Client: My target is an ankyrin repeat domain-containing protein: MTALDLAALRRLAENGNEDAANRLAELAAERGDLEELRLLVDEGNEDAANRLAELAAQRGDLEELRLLVDEGNEEAANRLAELAAQRGDVEELKRLVDEGNDVAATLLTKLIRDTN

My starting minibinder is: SARSAAETARLFAAIDEAFERAAGDPAARRFIADLARFVLRVHNARRRGELPPPGEGSVILLEYGDRRLPFRTDVPSFEELLAQFRRRVDAVL

This is the structural model for those sequences.
């Protein structure tokens, strides 16, 4: 993709074209570009939020995941629950359950069952 | 809300107590884990206003060894949800 094609795609996304924003998110995710994904999230693109959650989880970036959770992204909440379970972090799982996350409920009860 | 957070905390305490009572009993611990999972999901659904009306499909059968024990998902209140949890735990302990 040429620099002119990318610039045109970004202009379309900035004007509310969802397909363009999703394409930018896909490209940013392929490059592992968390900064560009965050910019797209801040512009309201949900596909970028889901991709950012996945990459942040792969890298163990709990700060980014918590920001996405605070912004209402369900995929980030699910990924944070999975990381918390892997680490035995019962208090994080309880917080996620209290915030309504059903994945955290499942993982919390399995964790409690398995550790005692 | 503060009321909702207090209810969630009471539910966690009841779940922790149930697992302590079931120490060394794998079948009871498996049942309690399944029961607690559904109780937490019903609790969250009720808090979101997403519970279906009472009716068919409002009873789930939970496995305990070779037995199937009922759990009702259409509870009218948190207190009834918590009471049902405790009754089902008592039934396997």
């Amino acid at each position: 993709m040429t620099a002119l094609d990318l610039a045109a795609l970004r202009r379309l996304a900035e004007n509310g074209n969802e397909d363009a924003a999703n394409r930018l998110a896909e490209l940013a995710a392929e490059r592992g570009d968390l900064e560009e994904l965050r910019l797209l999230v801040d512009e309201g693109n949900e596909d970028a939020a889901n991709r950012l959650a996945e990459l942040a989880a792969q890298r163990g970036d709990l700060e980014e995941l918590r920001l996405l959770v605070d912004e209402g992204n369900e995929e980030a909440a699910n990924r944070l629950a999975e990381l918390a379970a892997q680490r035995g972090d019962v208090e994080e799982l309880k917080r996620l359950v209290d915030e309504g996350n059903d994945v955290a409920a499942t993982l919390l009860t399995k964790l409690i069952r398995d550790t005692n | 809300s503060a009321r909702s957070a207090a209810e969630t905390a009471r539910l966690f305490a009841a779940i922790d107590e149930a697992f302590e009572r079931a120490a060394g009993d794998p079948a009871a611990r498996r049942f309690i884990a399944d029961l607690a999972r559904f109780v937490l999901r019903v609790h969250n659904a009720r808090r979101r206003g997403e519970l279906p009306p009472p009716g068919e499909g409002s009873v789930i059968l939970l496995e305990y060894g070779d037995r199937r024990l009922p759990f009702r998902t259409d509870v009218p209140s948190f207190e009834e949800l918590l009471a049902q949890f405790r009754r089902r735990v008592d039934a396997v302990l």

Where do they meet?

Consultant: The binder's first two helices lie against a mostly helical stretch of the target, from Lys94 to Asn116. It offers nonpolar side chains at Val97, Ala105, Leu108 and Ile112, with charges at Lys94, Asp98, Asp102 and Arg113. Every residue I mention below 94 belongs to the binder. All structures and binding effects here are predictions, not measurements.

Client: The binder's Phe12 rests against the target's Lys94, Val97 and Leu108. Does aspartate in place of Phe12 loosen the hold?

Consultant: Yes, the predicted hold is reduced, and no reliable pose emerges. A charged group probably suits this largely nonpolar patch poorly.

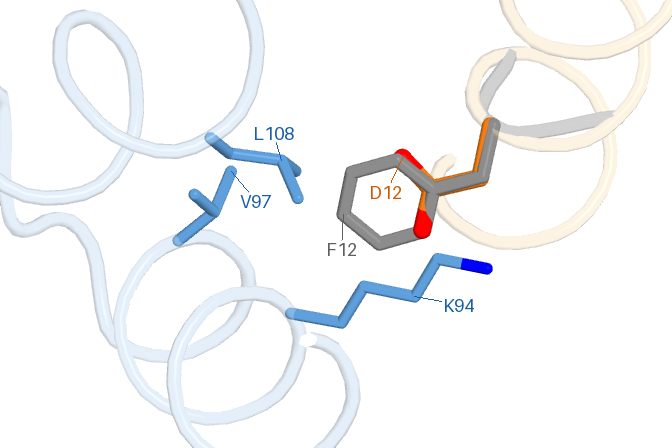
Aspartate (orange) in place of Phe12 (gray), overlaid on the earlier pose, with target Lys94, Val97 and Leu108 in blue. Throughout, dashed lines are the polar contacts of just the one model drawn; the text follows the consensus of the predictions, so the two can differ.

Client: Arg29, in the second helix, hydrogen-bonds to the target backbone at Ile112, Arg113 and Asn116. Is serine in place of Arg29 an improvement or a regression?

Consultant: A predicted regression, with the binder's placement uncertain. Serine is likely too short to reach that backbone.

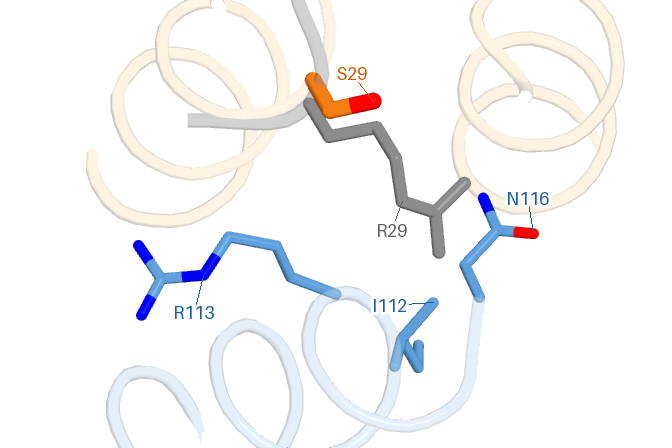
Serine in place of Arg29, with target Ile112, Arg113 and Asn116.

Client: How would you classify asparagine in place of Arg29, facing the same backbone: enhancing, neutral or detrimental?

Consultant: Detrimental, as modelled, again without a dependable pose. Asparagine can donate hydrogen bonds, so arginine's reach or charge seems to matter.

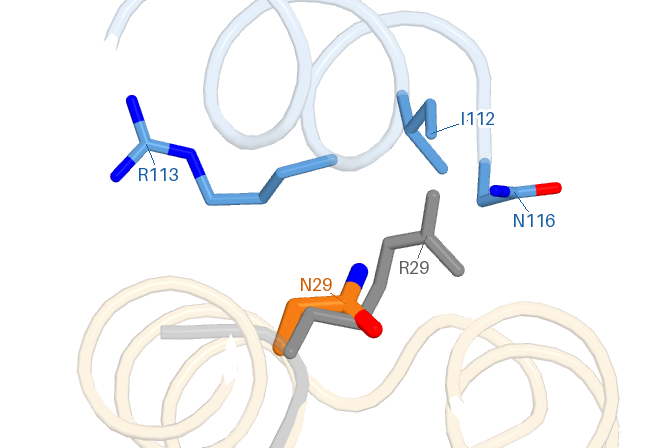
Asparagine in place of Arg29, with target Ile112, Arg113 and Asn116.

Client: Ala5, in the first helix, only grazes the target's Asp98. Rate arginine in place of Ala5: helps, hurts or neutral?

Consultant: It helps predicted binding, and this design becomes the running best. Direct contact stays marginal, but attraction to the negative Asp98 may contribute.

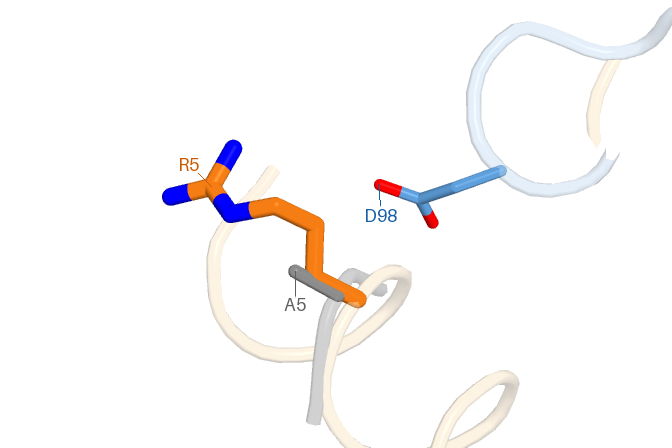
Arginine in place of Ala5, with target Asp98.

Client: Arg30 just brushes the target's Arg113. Does serine in place of Arg30 weaken the hold?

Consultant: No, the computed hold becomes firmer, so the mutation is kept. Serine hardly meets Arg113 either; the likely benefit is less repulsion between positive charges.

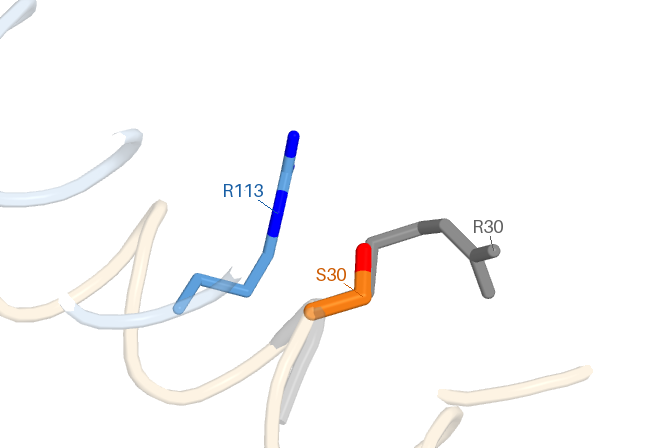
Serine in place of Arg30, with target Arg113.

Client: Asn44, in the second helix, now hydrogen-bonds to the target's Val97 backbone and touches Gly100. Is glutamine in place of Asn44 an improvement or a regression?

Consultant: A large predicted regression. Glutamine keeps both contacts and also presses on Val97, but the binder's Leu40 loses Val97 and Arg41 loses Asp102. The extra length may displace its neighbours.

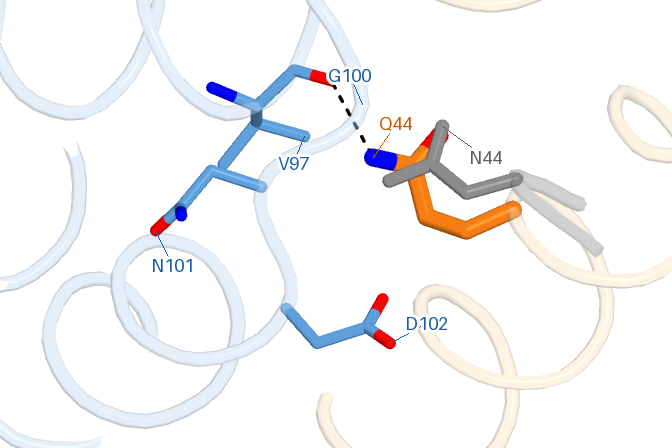
Glutamine in place of Asn44, with target Val97, Gly100, Asn101 and Asp102.

Client: Arg41 lies against the target's Asp102. Is phenylalanine in place of Arg41 enhancing, neutral or detrimental?

Consultant: Enhancing, by prediction, and it joins the running best. The ring touches both Asp102 and Ala105. Arginine shows no salt bridge here, so exchanging its charge for nonpolar packing plausibly pays.

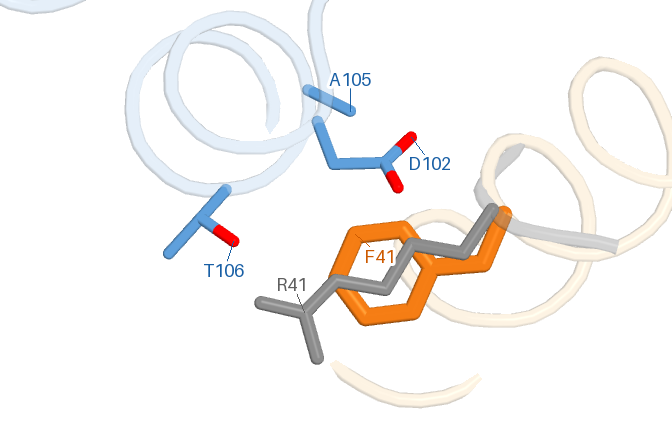
Phenylalanine in place of Arg41, with target Asp102, Ala105 and Thr106.

Client: Phe19, in the first helix, sits against the target's Ile112 and Arg113. How do you rate leucine in place of Phe19?

Consultant: It hurts predicted binding badly. Leucine reaches only Ile112, and Arg29 loses its backbone hydrogen bonds. New contacts, including a salt bridge from binder Asp34 to Arg113, do not compensate. The ring may keep this end of the interface aligned.

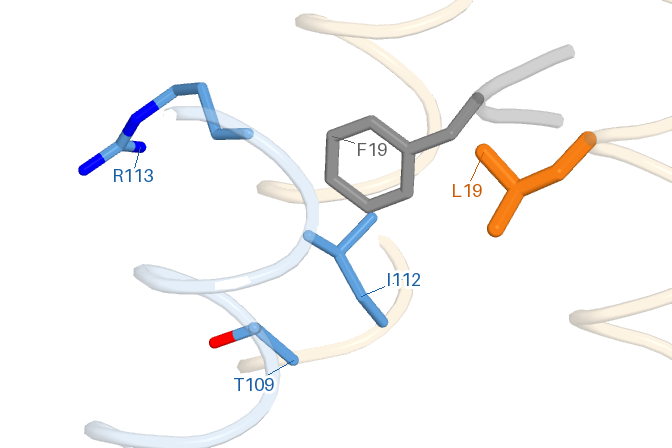
Leucine in place of Phe19, with target Thr109, Ile112 and Arg113.

Client: Does aspartate in place of Asn44, which meets the target's Val97 backbone and Gly100, reduce the hold?

Consultant: Yes, the modelled hold is reduced. Aspartate still touches Gly100 but cannot donate the bond to Val97, although the binder's Arg47 gains one there. It probably also repels nearby Asp102, which loses its salt bridge with Arg48.

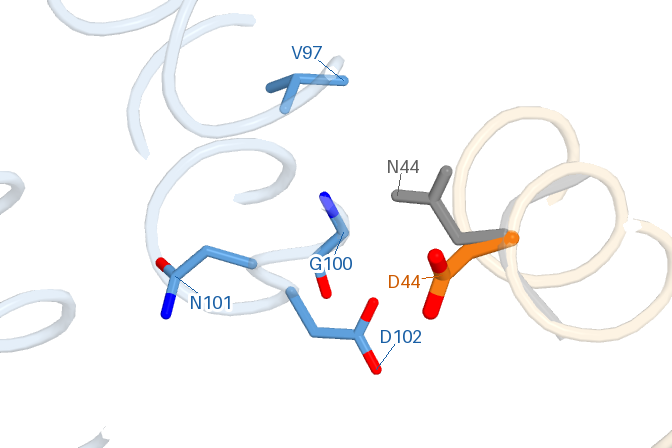
Aspartate in place of Asn44, with target Val97, Gly100, Asn101 and Asp102.

Client: Ile15, in the first helix, makes no consistent target contact. Is proline in place of Ile15 an improvement or a regression?

Consultant: A large regression in the predictions, leaving no trustworthy pose. Proline lacks a backbone amide hydrogen and likely disrupts the helix carrying Phe12 and Phe19.

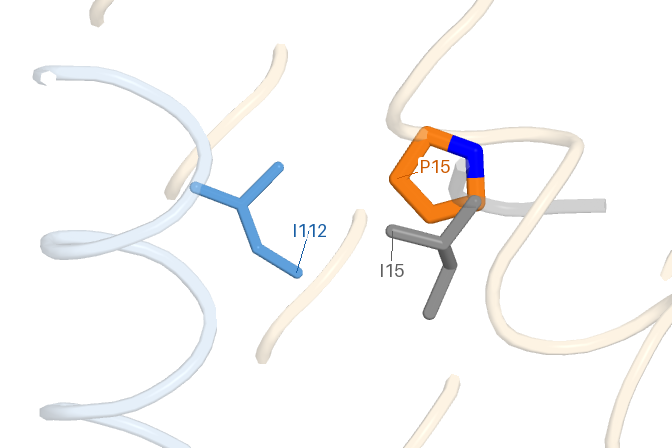
Proline in place of Ile15, with target Ile112.

Client: Phe38, in the second helix, also lacks a stable target contact. How would you classify histidine in place of Phe38?

Consultant: Neutral for predicted affinity, so Phe38 stays. Histidine does not engage the target either, which probably explains it.

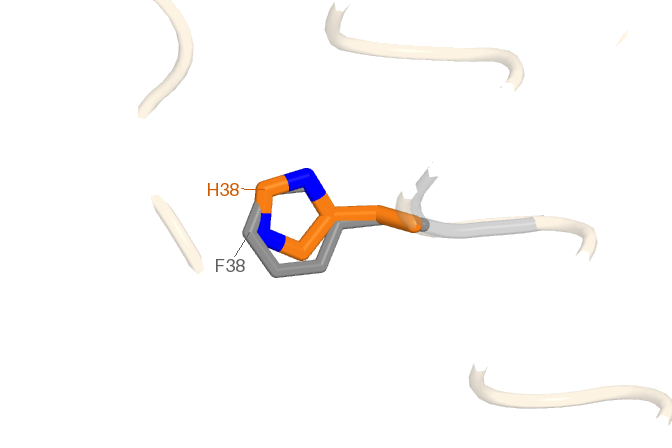
Histidine in place of Phe38, with no target residue near enough to show.

Client: Ser30 sits at the fringe of the target's Arg113. Rate glutamate in place of Ser30.

Consultant: Neutral, as computed, and serine stays. Contact remains slight. Removing the positive charge here apparently matters more than supplying a negative one.

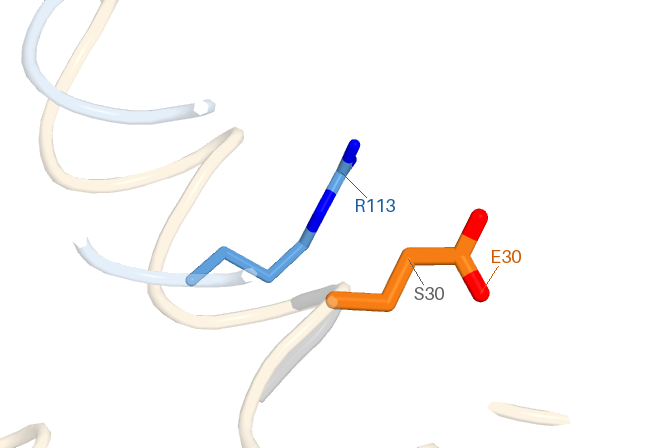
Glutamate in place of Ser30, with target Arg113.

Client: Leu40 nestles against the target's Val97 and Ala105. Does tyrosine in place of Leu40 loosen the hold?

Consultant: No, the expected hold is about the same, and leucine stays. Tyrosine additionally reaches Leu108 and Thr109, while Phe12 loses Leu108, so gains and losses may cancel.

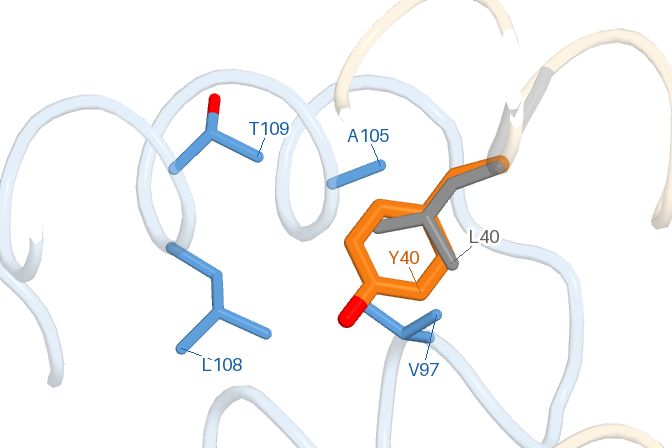
Tyrosine in place of Leu40, with target Val97, Ala105, Leu108 and Thr109.

Client: In the running best, Arg29 bonds to the target backbone at Ile112 and Arg113 and leans on Arg113. Is tyrosine in place of Arg29 an improvement or a regression?

Consultant: A large computed regression. Tyrosine touches Arg113 and Asn116 but makes neither hydrogen bond, suggesting that bulk cannot replace those bonds.

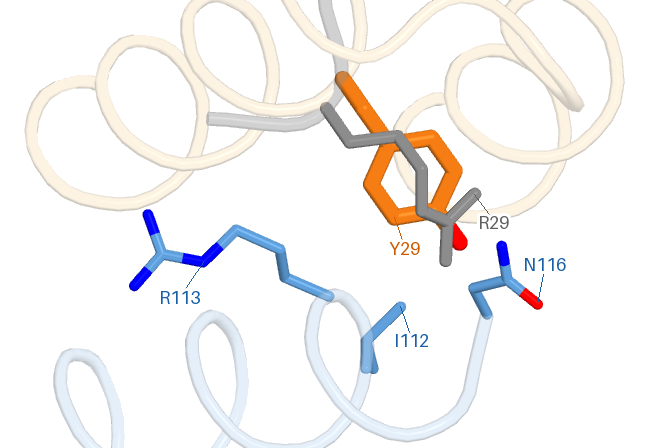
Tyrosine in place of Arg29, with target Ile112, Arg113 and Asn116.

Client: Classify methionine in place of Phe12, the ring against the target's Lys94, Val97 and Leu108.

Consultant: Neutral in the predictions, so Phe12 stays. Methionine keeps Lys94 and Leu108 but not Val97. Among other shifts, the binder's Thr8 loses Asp98, while Asn44 gains a bond to the Gly100 backbone. Given the aspartate result, nonpolar character seems more important here than a ring.

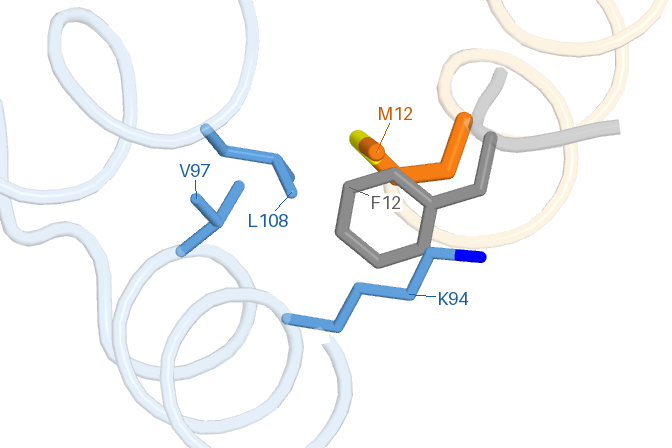
Methionine in place of Phe12, with target Lys94, Val97 and Leu108.

Client: And tyrosine in place of Phe19, which touches the target's Ile112 and Arg113: helps, hurts or neutral?

Consultant: It hurts modelled binding severely. Like leucine, tyrosine keeps only Ile112, and Arg29 loses both backbone bonds. Phe12 also loses Leu108. The fit appears too exact to accept an added hydroxyl.

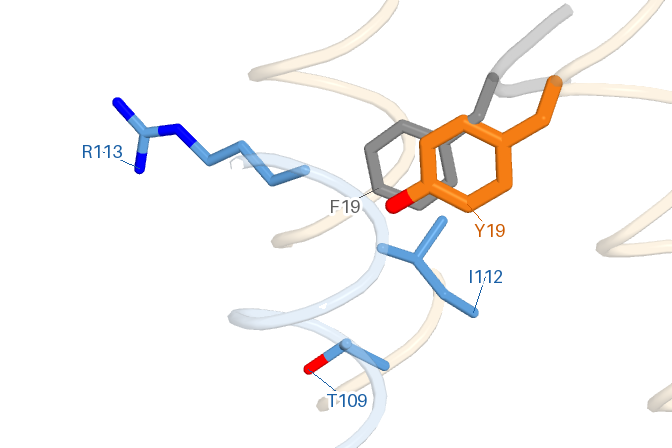
Tyrosine in place of Phe19, with target Thr109, Ile112 and Arg113.

Client: Which design ranks best overall?

Consultant: The one with arginine in place of Ala5, serine in place of Arg30 and phenylalanine in place of Arg41. Its predicted binding is far better than the start's, and its interface is confidently modelled: SARSRAETARLFAAIDEAFERAAGDPAARSFIADLARFVLFVHNARRRGELPPPGEGSVILLEYGDRRLPFRTDVPSFEELLAQFRRRVDAVL

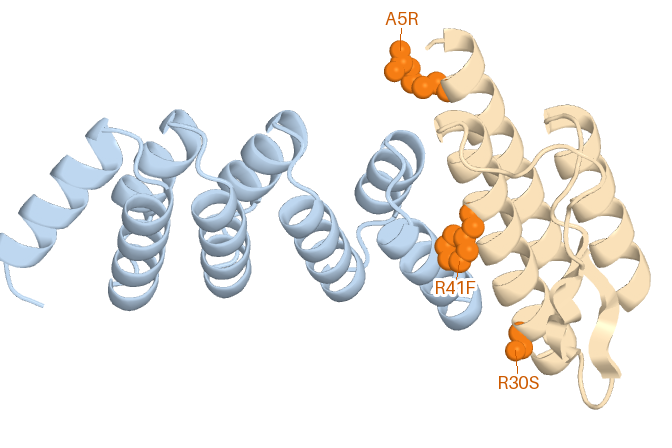
The whole complex, with the target pale blue, the binder pale orange, and its Arg5, Ser30 and Phe41 side chains as orange spheres.

Client: What does this target want from a binder?

Consultant: The predictions favor three binder residues over every replacement tried: Phe19 against the target's Ile112 and Arg113, Arg29 bonding to their backbone, and Asn44 bonding to the Val97 backbone. They favor sizeable, mostly nonpolar side chains over the patch around Val97, Ala105 and Leu108: phenylalanine or methionine at binder position 12, leucine or tyrosine at 40, and phenylalanine at 41.

At the edges, they favor arginine at 5, near the target's Asp98, and serine or glutamate over arginine at 30, near Arg113. They disfavor negative charge at 12 or 44, extra length at 44, and proline at 15, within the first helix.